An arginine juts from a helix of the bacterial transposase InsK, the target here, and meets a phenylalanine, an aspartate and a serine on a designed nanobody. Nothing was measured in a laboratory: all structures and outcomes are computed predictions.

The target sequence is: MGRKPRTRLKRTPIEGGKRERRKTEIVQELMTEFSLDLLLKAIKLARWTYYYHLKQLDKTDKDQELKAEIQSIFIEHKGNYGYRRIYLELRNRGYLVNHKRVQGLMKVLNLQAKMRQKRK

The starting binder, the first baseline, is: DVQLVESGGGLVQAGGSLGLSCAASGTISSDYIAGWYRQAPGKQREMVATSFPDGSTAYADSAKGRFTISRDNAKNTVYLQMNSLKPEDTAVYYCNYQEDSDDDDSEEYWGQGTQVTVSS

Structure prediction before any mutation:
Amino acid sequence: MGRKPRTRLKRTPIEGGKRERRKTEIVQELMTEFSLDLLLKAIKLARWTYYYHLKQLDKTDKDQELKAEIQSIFIEHKGNYGYRRIYLELRNRGYLVNHKRVQGLMKVLNLQAKMRQKRK
Amino acid sequence: DVQLVESGGGLVQAGGSLGLSCAASGTISSDYIAGWYRQAPGKQREMVATSFPDGSTAYADSAKGRFTISRDNAKNTVYLQMNSLKPEDTAVYYCNYQEDSDDDDSEEYWGQGTQVTVSS
Repeated sequence: MGRKPRTRLKRTPIEGGKRERRKTEIVQELMTEFSLDLLLKAIKLARWTYYYHLKQLDKTDKDQELKAEIQSIFIEHKGNYGYRRIYLELRNRGYLVNHKRVQGLMKVLNLQAKMRQKRK
Repeated sequence: DVQLVESGGGLVQAGGSLGLSCAASGTISSDYIAGWYRQAPGKQREMVATSFPDGSTAYADSAKGRFTISRDNAKNTVYLQMNSLKPEDTAVYYCNYQEDSDDDDSEEYWGQGTQVTVSS
């Protein structure tokens, strides 16, 4: 009796996230006309789920802006800037961002700084 | 609530040195990015040095080799040693603390600034 279950790919709730994201967007649009409690009940969206996706929507919008700026800086400096240098430049341009976020976005964009000349 | 107080600014001859310090009061996360910025009259504020939680640092090209940032987490204090000062280093110097978060809403704090004037 040595059968082991195969490893299943663990999925974040991406599909549930899309539906719940869409519901969150609808609630935001209708809050000018109806109360939040009424909307959440009608659309069958838990309050905690609403706030979670509301935060993710704002994060996604800022990610697109940051990605564009990171690409611009990276190209402007011919791929020589790593994430710490790009962080510095973003801060000088008025973005409130930390270096871990910049590093993560550069990975998503498949941007890797050129290595400096080798040392002897 | 966090308050940052810079000190150590003043008048110095070109080629001289100054040490700036920034003491934080209040509750501070143990994981923060500390930075020194400067702003000359009529110019945009620029970051000159950054200390990251992992102990690494980054410098603007204008400061590299002349400025050294360091920190003492036990005293909640960040330092900027400035050597080989030039008249173009004349500015108000601000310290900045930023929470080490990969979220868009990370908190940051600014000091009131300390004037550094480098005469020729």

Numbering runs sequentially along each chain rather than by an antibody scheme.

The first trial combines Phe52Trp, Asp54Ala and Glu108Arg. In the binder's CDR2 loop, Phe52 rests against target Arg84, Tyr87 and His99, and Asp54 forms a salt bridge with Arg84; in CDR3, Glu108 pairs with target Arg91. How does binding shift, if at all? It is predicted to shift downward, and no reliable pose emerges. Lost salt bridges and a positive charge facing Arg91 are plausible causes, though the substitutions cannot be separated.

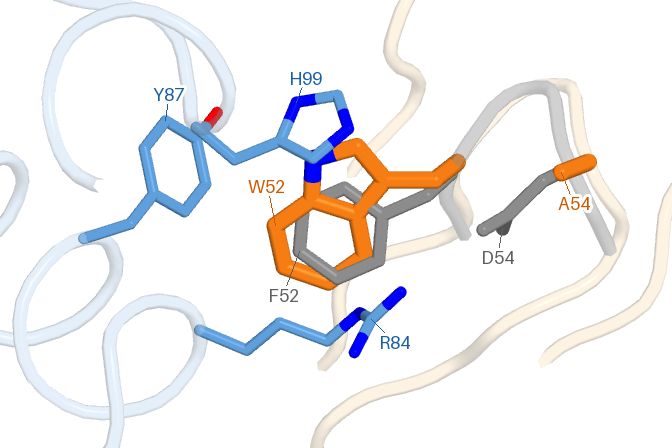
Phe52Trp and Asp54Ala are overlaid on the earlier pose, with old side chains gray, new ones orange, and target Arg84, Tyr87 and His99 blue. These views use one predicted model apiece and draw its polar contacts as dashes; only those that persist from model to model count as bonds in the text.

Binder Ser106, in CDR3, has no steady partner. Does Ser106Tyr make the binder less sticky? No, it is modelled as about equally sticky, so the baseline stays. The tyrosine lies against target Leu96 and hydrogen-bonds to Arg91 and the Val97 backbone, so added contacts need not mean improvement.

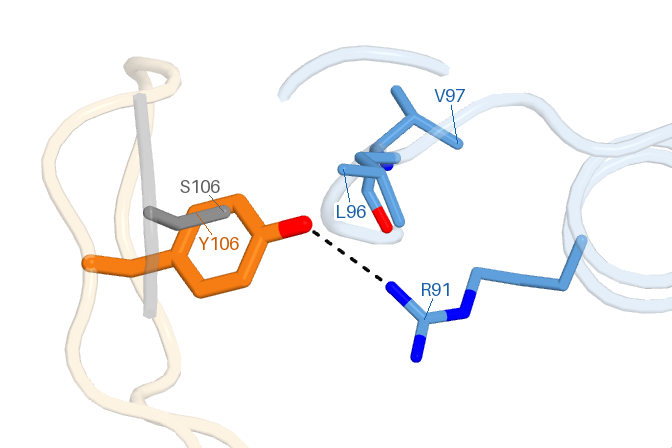
Ser106Tyr appears with target Arg91, Leu96 and Val97.

Phe52Val replaces the ring beside target Arg84, Tyr87 and His99, while Glu108Asp shortens the acid paired with Arg91. Would you expect these to help the binder engage? No, they are predicted to hinder it. The variant cannot be placed with confidence, perhaps because one or both shorter side chains no longer reach their partners.

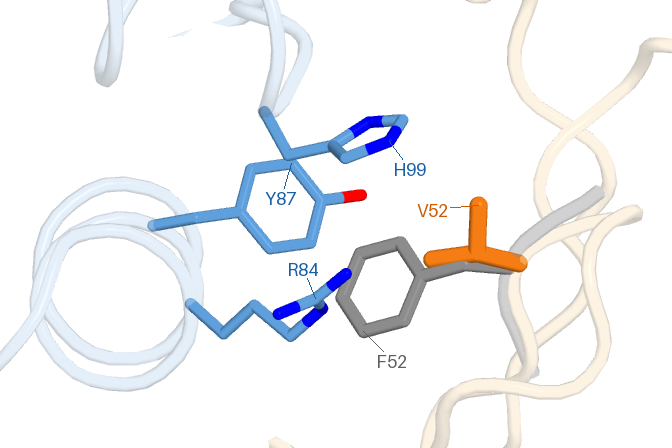
Phe52Val is overlaid on the earlier pose beside target Arg84, Tyr87 and His99.

Ile33Asp changes a CDR1 residue touching target Tyr87 and His99, and Asp105Tyr a CDR3 residue without steady contact. Is this variant worse at binding than the baseline? No, the predictions are comparable, and neither substitution is kept. Asp33 hydrogen-bonds to both target residues, possibly offsetting lost hydrophobic contact, while Tyr105 finds no partner.

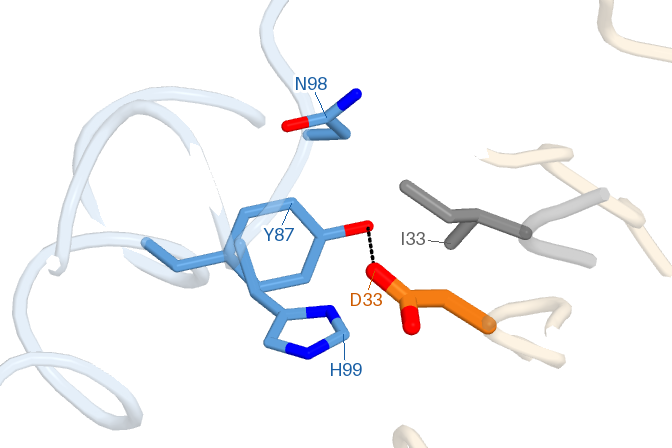
Ile33Asp appears with target Tyr87, Asn98 and His99.

Binder Ala34, in CDR1, makes no lasting contact, whereas Ser56, in CDR2, touches and hydrogen-bonds to target Arg84. Were the binder to carry Ala34Met and Ser56Gly, how would it fare? Likely on par with the baseline, which stands. Gly56 only grazes Arg84 and binder Ile33 leaves target Tyr87, but a new hydrogen bond from binder Asp100 to target His99 may compensate.

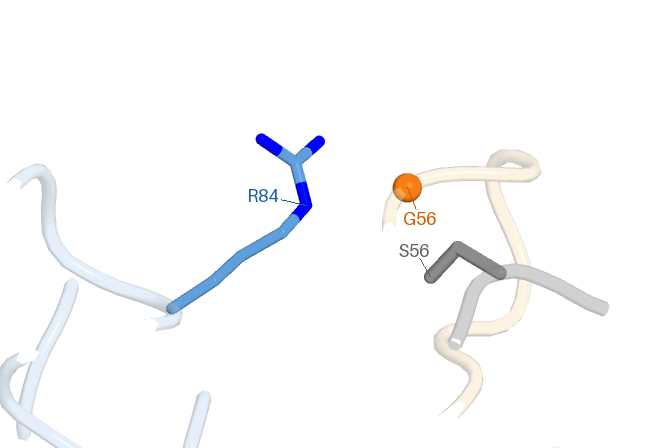
Ser56Gly appears with target Arg84.

Asp100Asn and Asp104Lys replace CDR3 acids that form salt bridges with target Lys100 and Arg101, respectively. Which way, if any, does binding move? Predicted binding moves upward, and this becomes the baseline. Asn100 still touches Lys100, Lys104 has no steady partner, and binder Gln98 gains a hydrogen bond to target Arg91. The very acidic loop may settle better with less negative charge, but neither substitution can be credited alone.

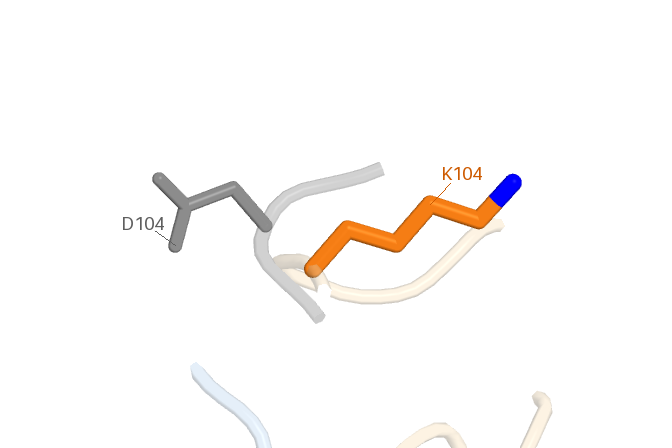
Asp104Lys is shown with the old binder overlaid on the new pose and no target residue near enough to draw.

Now Ser56Gly comes alone, removing the side chain bonded to target Arg84. Does the binder become less sticky? Yes, far less in the prediction, with no dependable pose. Losing the hydroxyl or loosening CDR2 may be responsible, though glycine's earlier tolerance suggests that the cost depends on the surrounding sequence.

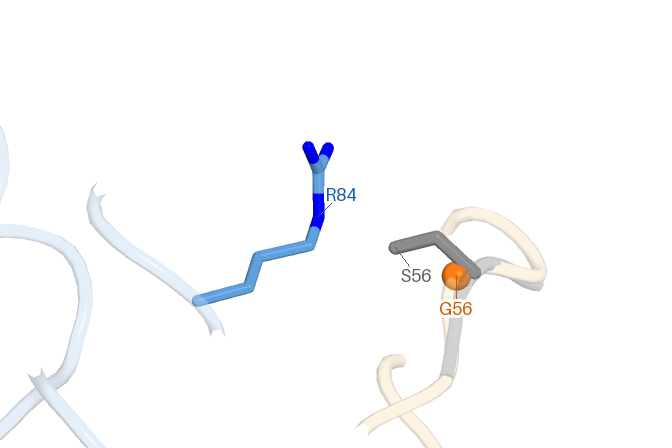
Ser56Gly is overlaid on the earlier pose beside target Arg84.

Asp54Tyr puts a ring where a CDR2 acid pairs with target Arg84. Should that help engagement? No, it is expected to hinder it severely, and the binder's placement becomes uncertain. A bulky, neutral tyrosine probably cannot replace a compact carboxylate against this positive charge.

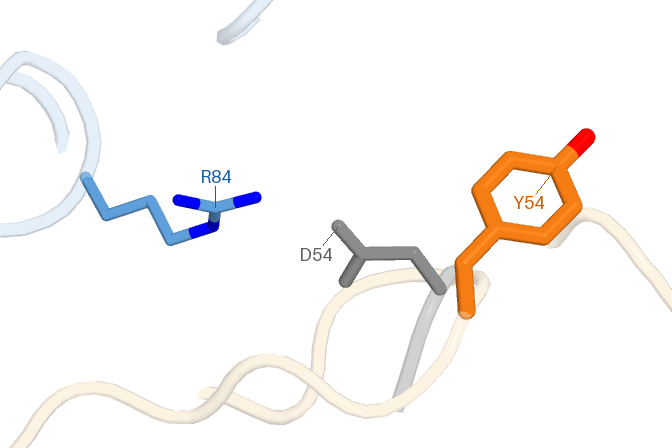
Asp54Tyr is overlaid on the earlier pose beside target Arg84.

In the current baseline, binder Asp105 touches target Leu96 and forms a salt bridge with Arg101. Is the Asp105Val variant worse at binding? No, it is predicted to be better and becomes the baseline. Valine merely brushes Leu96, while the binder's framework Asp61 gains a hydrogen bond to target Tyr81. The local contacts do not explain the gain.

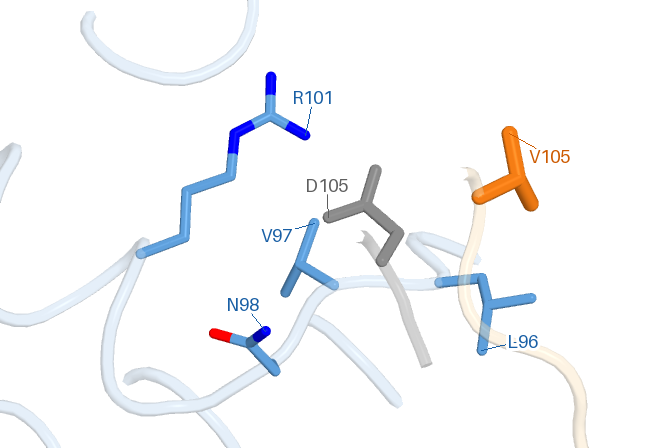
Asp105Val appears with target Leu96, Val97, Asn98 and Arg101.

Binder Ala58, in CDR2, lies against target Arg84, and binder Ser106 now touches target Leu96. How would a binder carrying Ala58Leu and Ser106Trp fare? Likely far worse than the baseline. Leu58 additionally reaches target Arg85 and Leu88, and Trp106 reaches Val97 and Asn98, but the pose shifts and binder Lys64 approaches the like-charged Arg85. The combined bulk may push the binder out of its preferred fit.

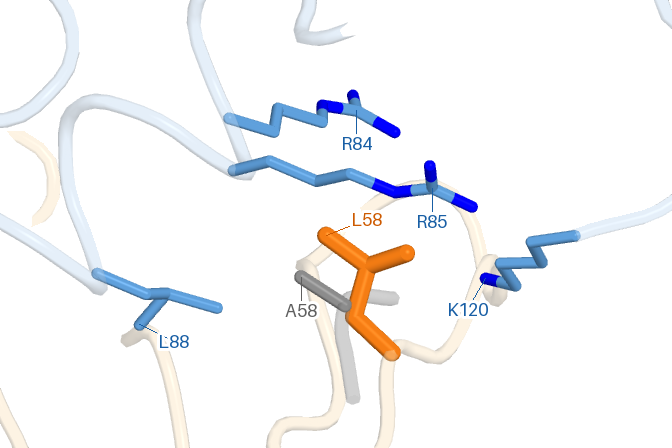
Ala58Leu appears with target Arg84, Arg85, Leu88 and Lys120.

Pro53Glu, Ala58Leu and Ser106Asn alter a CDR2 proline grazing target His99 and the residues touching target Arg84 and Leu96. Does binding shift? The prediction hardly moves, and the baseline stays. Glu53 bonds to target His99 and Lys100, Leu58 adds Leu88, and Asn106 keeps Leu96. Reduced packing on target Tyr87, with binder Lys64 again near target Arg85, may cancel these gains.

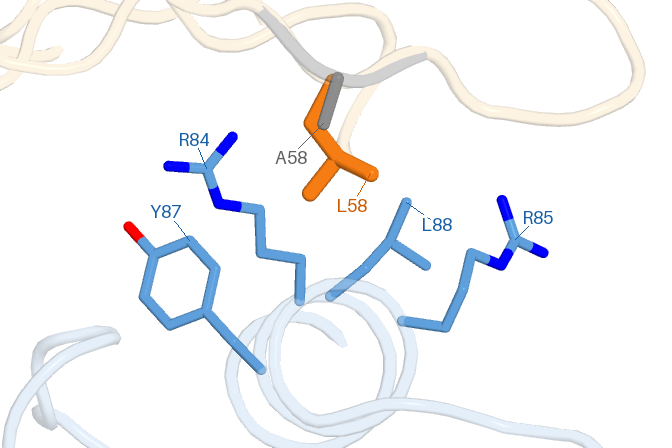
Ala58Leu appears with target Arg84, Arg85, Tyr87 and Leu88, the old binder overlaid on the new pose.

The next trial joins Phe52Gly, Gln98Ser and Asp102Ser. Phe52 sits against target Arg84, Tyr87 and His99; in CDR3, Gln98 hydrogen-bonds to target Tyr87, Arg91 and the Val97 backbone, and Asp102 skims target Asn98 and Arg101. Is the variant less sticky? Yes, it is modelled as much less sticky, without a credible pose. Losing the ring and the glutamine's bonds probably matters, though their shares are unknown.

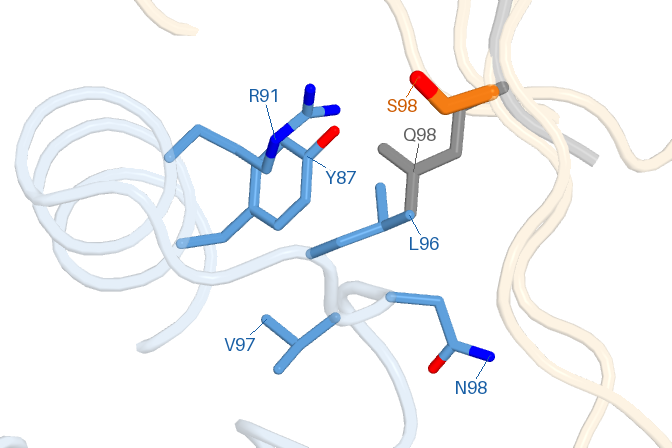
Gln98Ser is overlaid on the earlier pose beside target Tyr87, Arg91, Leu96, Val97 and Asn98.

In CDR2, Thr57 grazes target Arg84 and Tyr59 makes a backbone hydrogen bond to target Arg85; in CDR3, Asn96 just reaches target Arg91. Would Thr57Ser, Tyr59Gln and Asn96Asp help engagement? No, they are predicted to hinder it. Ser57 stays marginal and Asp96 gains a salt bridge with Arg91, but Gln59 loses the backbone bond. That loss, with reduced packing by binder Ile33 and Met47, may outweigh the new pairing.

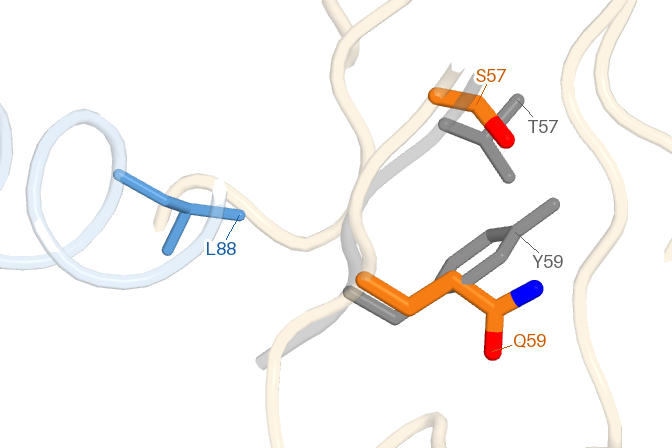
Tyr59Gln and Thr57Ser appear with target Leu88.

Binder Ser101, in CDR3, makes a backbone hydrogen bond to target Asn98. Does Ser101Ile bind worse than the baseline? No, its computed binding is better, and it is carried forward. Ile101 has no steady contact, but binder Asn100 now touches Asn98 and binder Asp102 takes over the backbone bond, suggesting a favorable rearrangement of the loop.

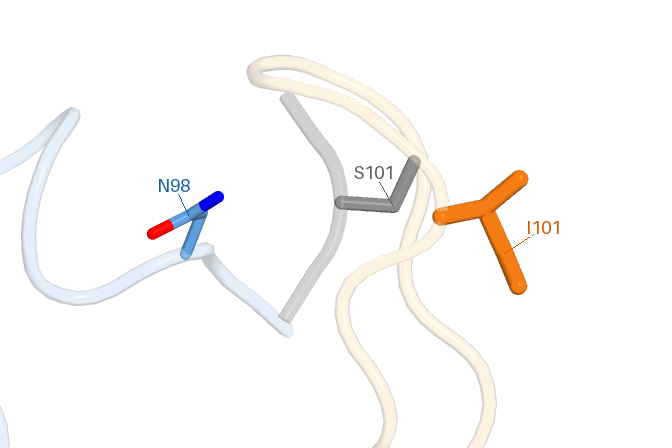
Ser101Ile appears with target Asn98.

Binder Glu108 pairs with target Arg91 and leans on Leu96. Were the binder to carry Glu108His, how would it fare? Likely far worse than the baseline, and no convincing pose is found. Histidine offers no negative charge, so this lone substitution points to the salt bridge as an anchor.

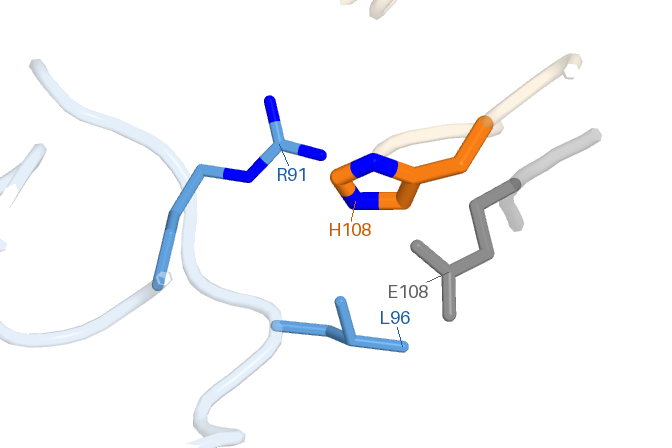
Glu108His appears with target Arg91 and Leu96.

Ile33Asp, Ser106Tyr and Glu107Asn come together. Ile33 contacts target Tyr87 and His99, while in CDR3 Ser106 touches target Leu96 and Glu107 grazes it. How does binding shift? It is predicted to shift upward, giving a new baseline. Asp33 keeps both partners and hydrogen-bonds to His99. Tyr106 lies against target Tyr50, Tyr51 and Leu54 and hydrogen-bonds to Arg47, while Asn107 meets target Leu36 and binder Ile101 meets Tyr51. Reaching this second helical surface may explain the gain. Asp33 and Tyr106 brought no improvement in earlier trials, so Asn107, the combination or the remodelled loop may be needed.

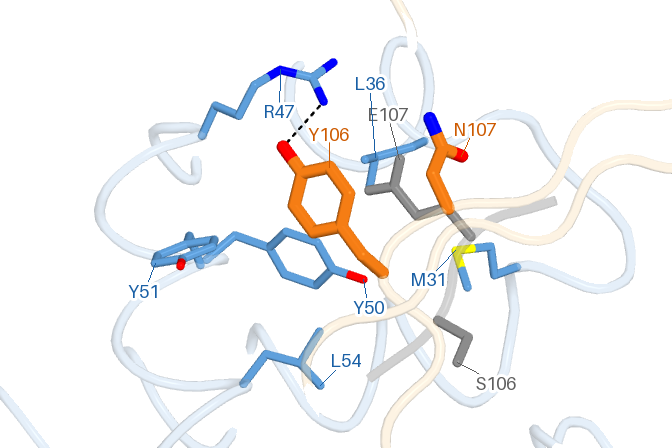
Ser106Tyr and Glu107Asn appear with target Met31, Leu36, Arg47, Tyr50, Tyr51 and Leu54, the old binder overlaid on the new pose.

Phe52Leu changes the ring against target Arg84, Tyr87 and His99, while Asn100Ser and Asp102Glu change residues hydrogen-bonded to target Asn98. Does the binder lose stickiness? Yes, it is predicted to. The replacements keep those partners, but Ser100 no longer packs against Asn98, binder Met47 leaves target Tyr87, and binder Gln98 loses its bond to target Arg91. A generally looser fit is a plausible reason.

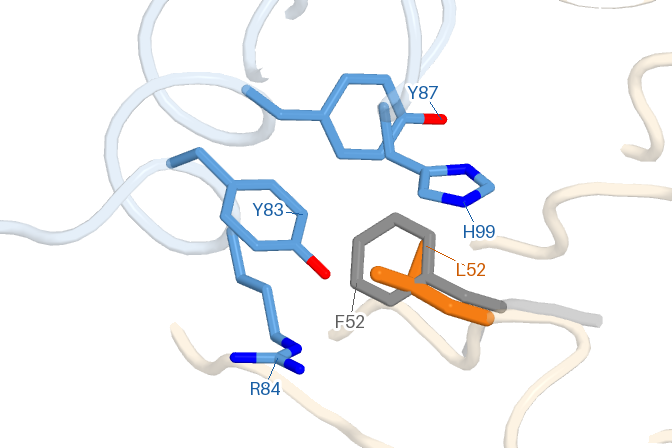
Phe52Leu appears with target Tyr83, Arg84, Tyr87 and His99.

Binder Ser56 still touches and hydrogen-bonds to target Arg84. Would you expect Ser56Gly to help this baseline engage? No, predicted engagement seems unaffected, and serine stays. Glycine hardly reaches Arg84, but the broader CDR3 interface may now make that contact dispensable.

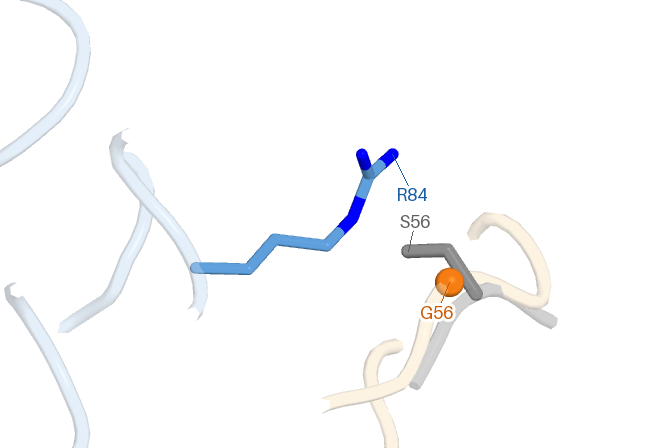
Ser56Gly is drawn beside target Arg84.

The best design overall carries Ile33Asp, Asp100Asn, Ser101Ile, Asp104Lys, Asp105Val, Ser106Tyr and Glu107Asn. Its interface is confidently modelled, and its predicted binding is far better than the starting binder's.

Its sequence is: DVQLVESGGGLVQAGGSLGLSCAASGTISSDYDAGWYRQAPGKQREMVATSFPDGSTAYADSAKGRFTISRDNAKNTVYLQMNSLKPEDTAVYYCNYQENIDDKVYNEYWGQGTQVTVSS

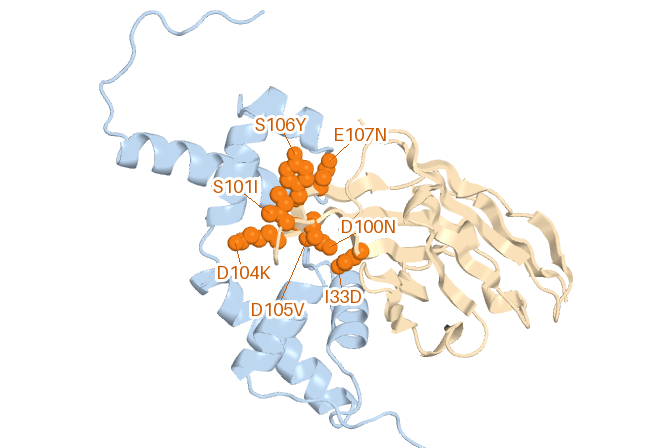
The final complex shows the target in pale blue and the binder in pale orange, with side chains that differ from the start as orange spheres.

The predictions favor a binder that meets this target's helical arginines with well-placed acids: Asp54 for target Arg84 and Glu108 for target Arg91. They also favor keeping binder Phe52 against target Arg84, Tyr87 and His99, and Gln98 bonded to target Tyr87 and Arg91, although these were only changed alongside other residues. The binder's framework Tyr37, Met47 and Asp61 add contacts whose importance is untested.

Elsewhere in CDR3, the predictions favor fewer acids despite the target's positive charges. In the final model, Ile101, Lys104 and Tyr106 lay long or hydrophobic side chains around target Tyr51 and Leu54, Val105 meets target Met31 and Leu96, and Asn107 meets target Leu36. Polar Asp33 and Asn100 hydrogen-bond to target His99 and Asn98. What to avoid is removing the anchoring acids, replacing Phe52, enlarging binder positions 58 and 106 to leucine and tryptophan together, and assuming that a substitution tolerated in one background, such as Ser56Gly, will be tolerated in another.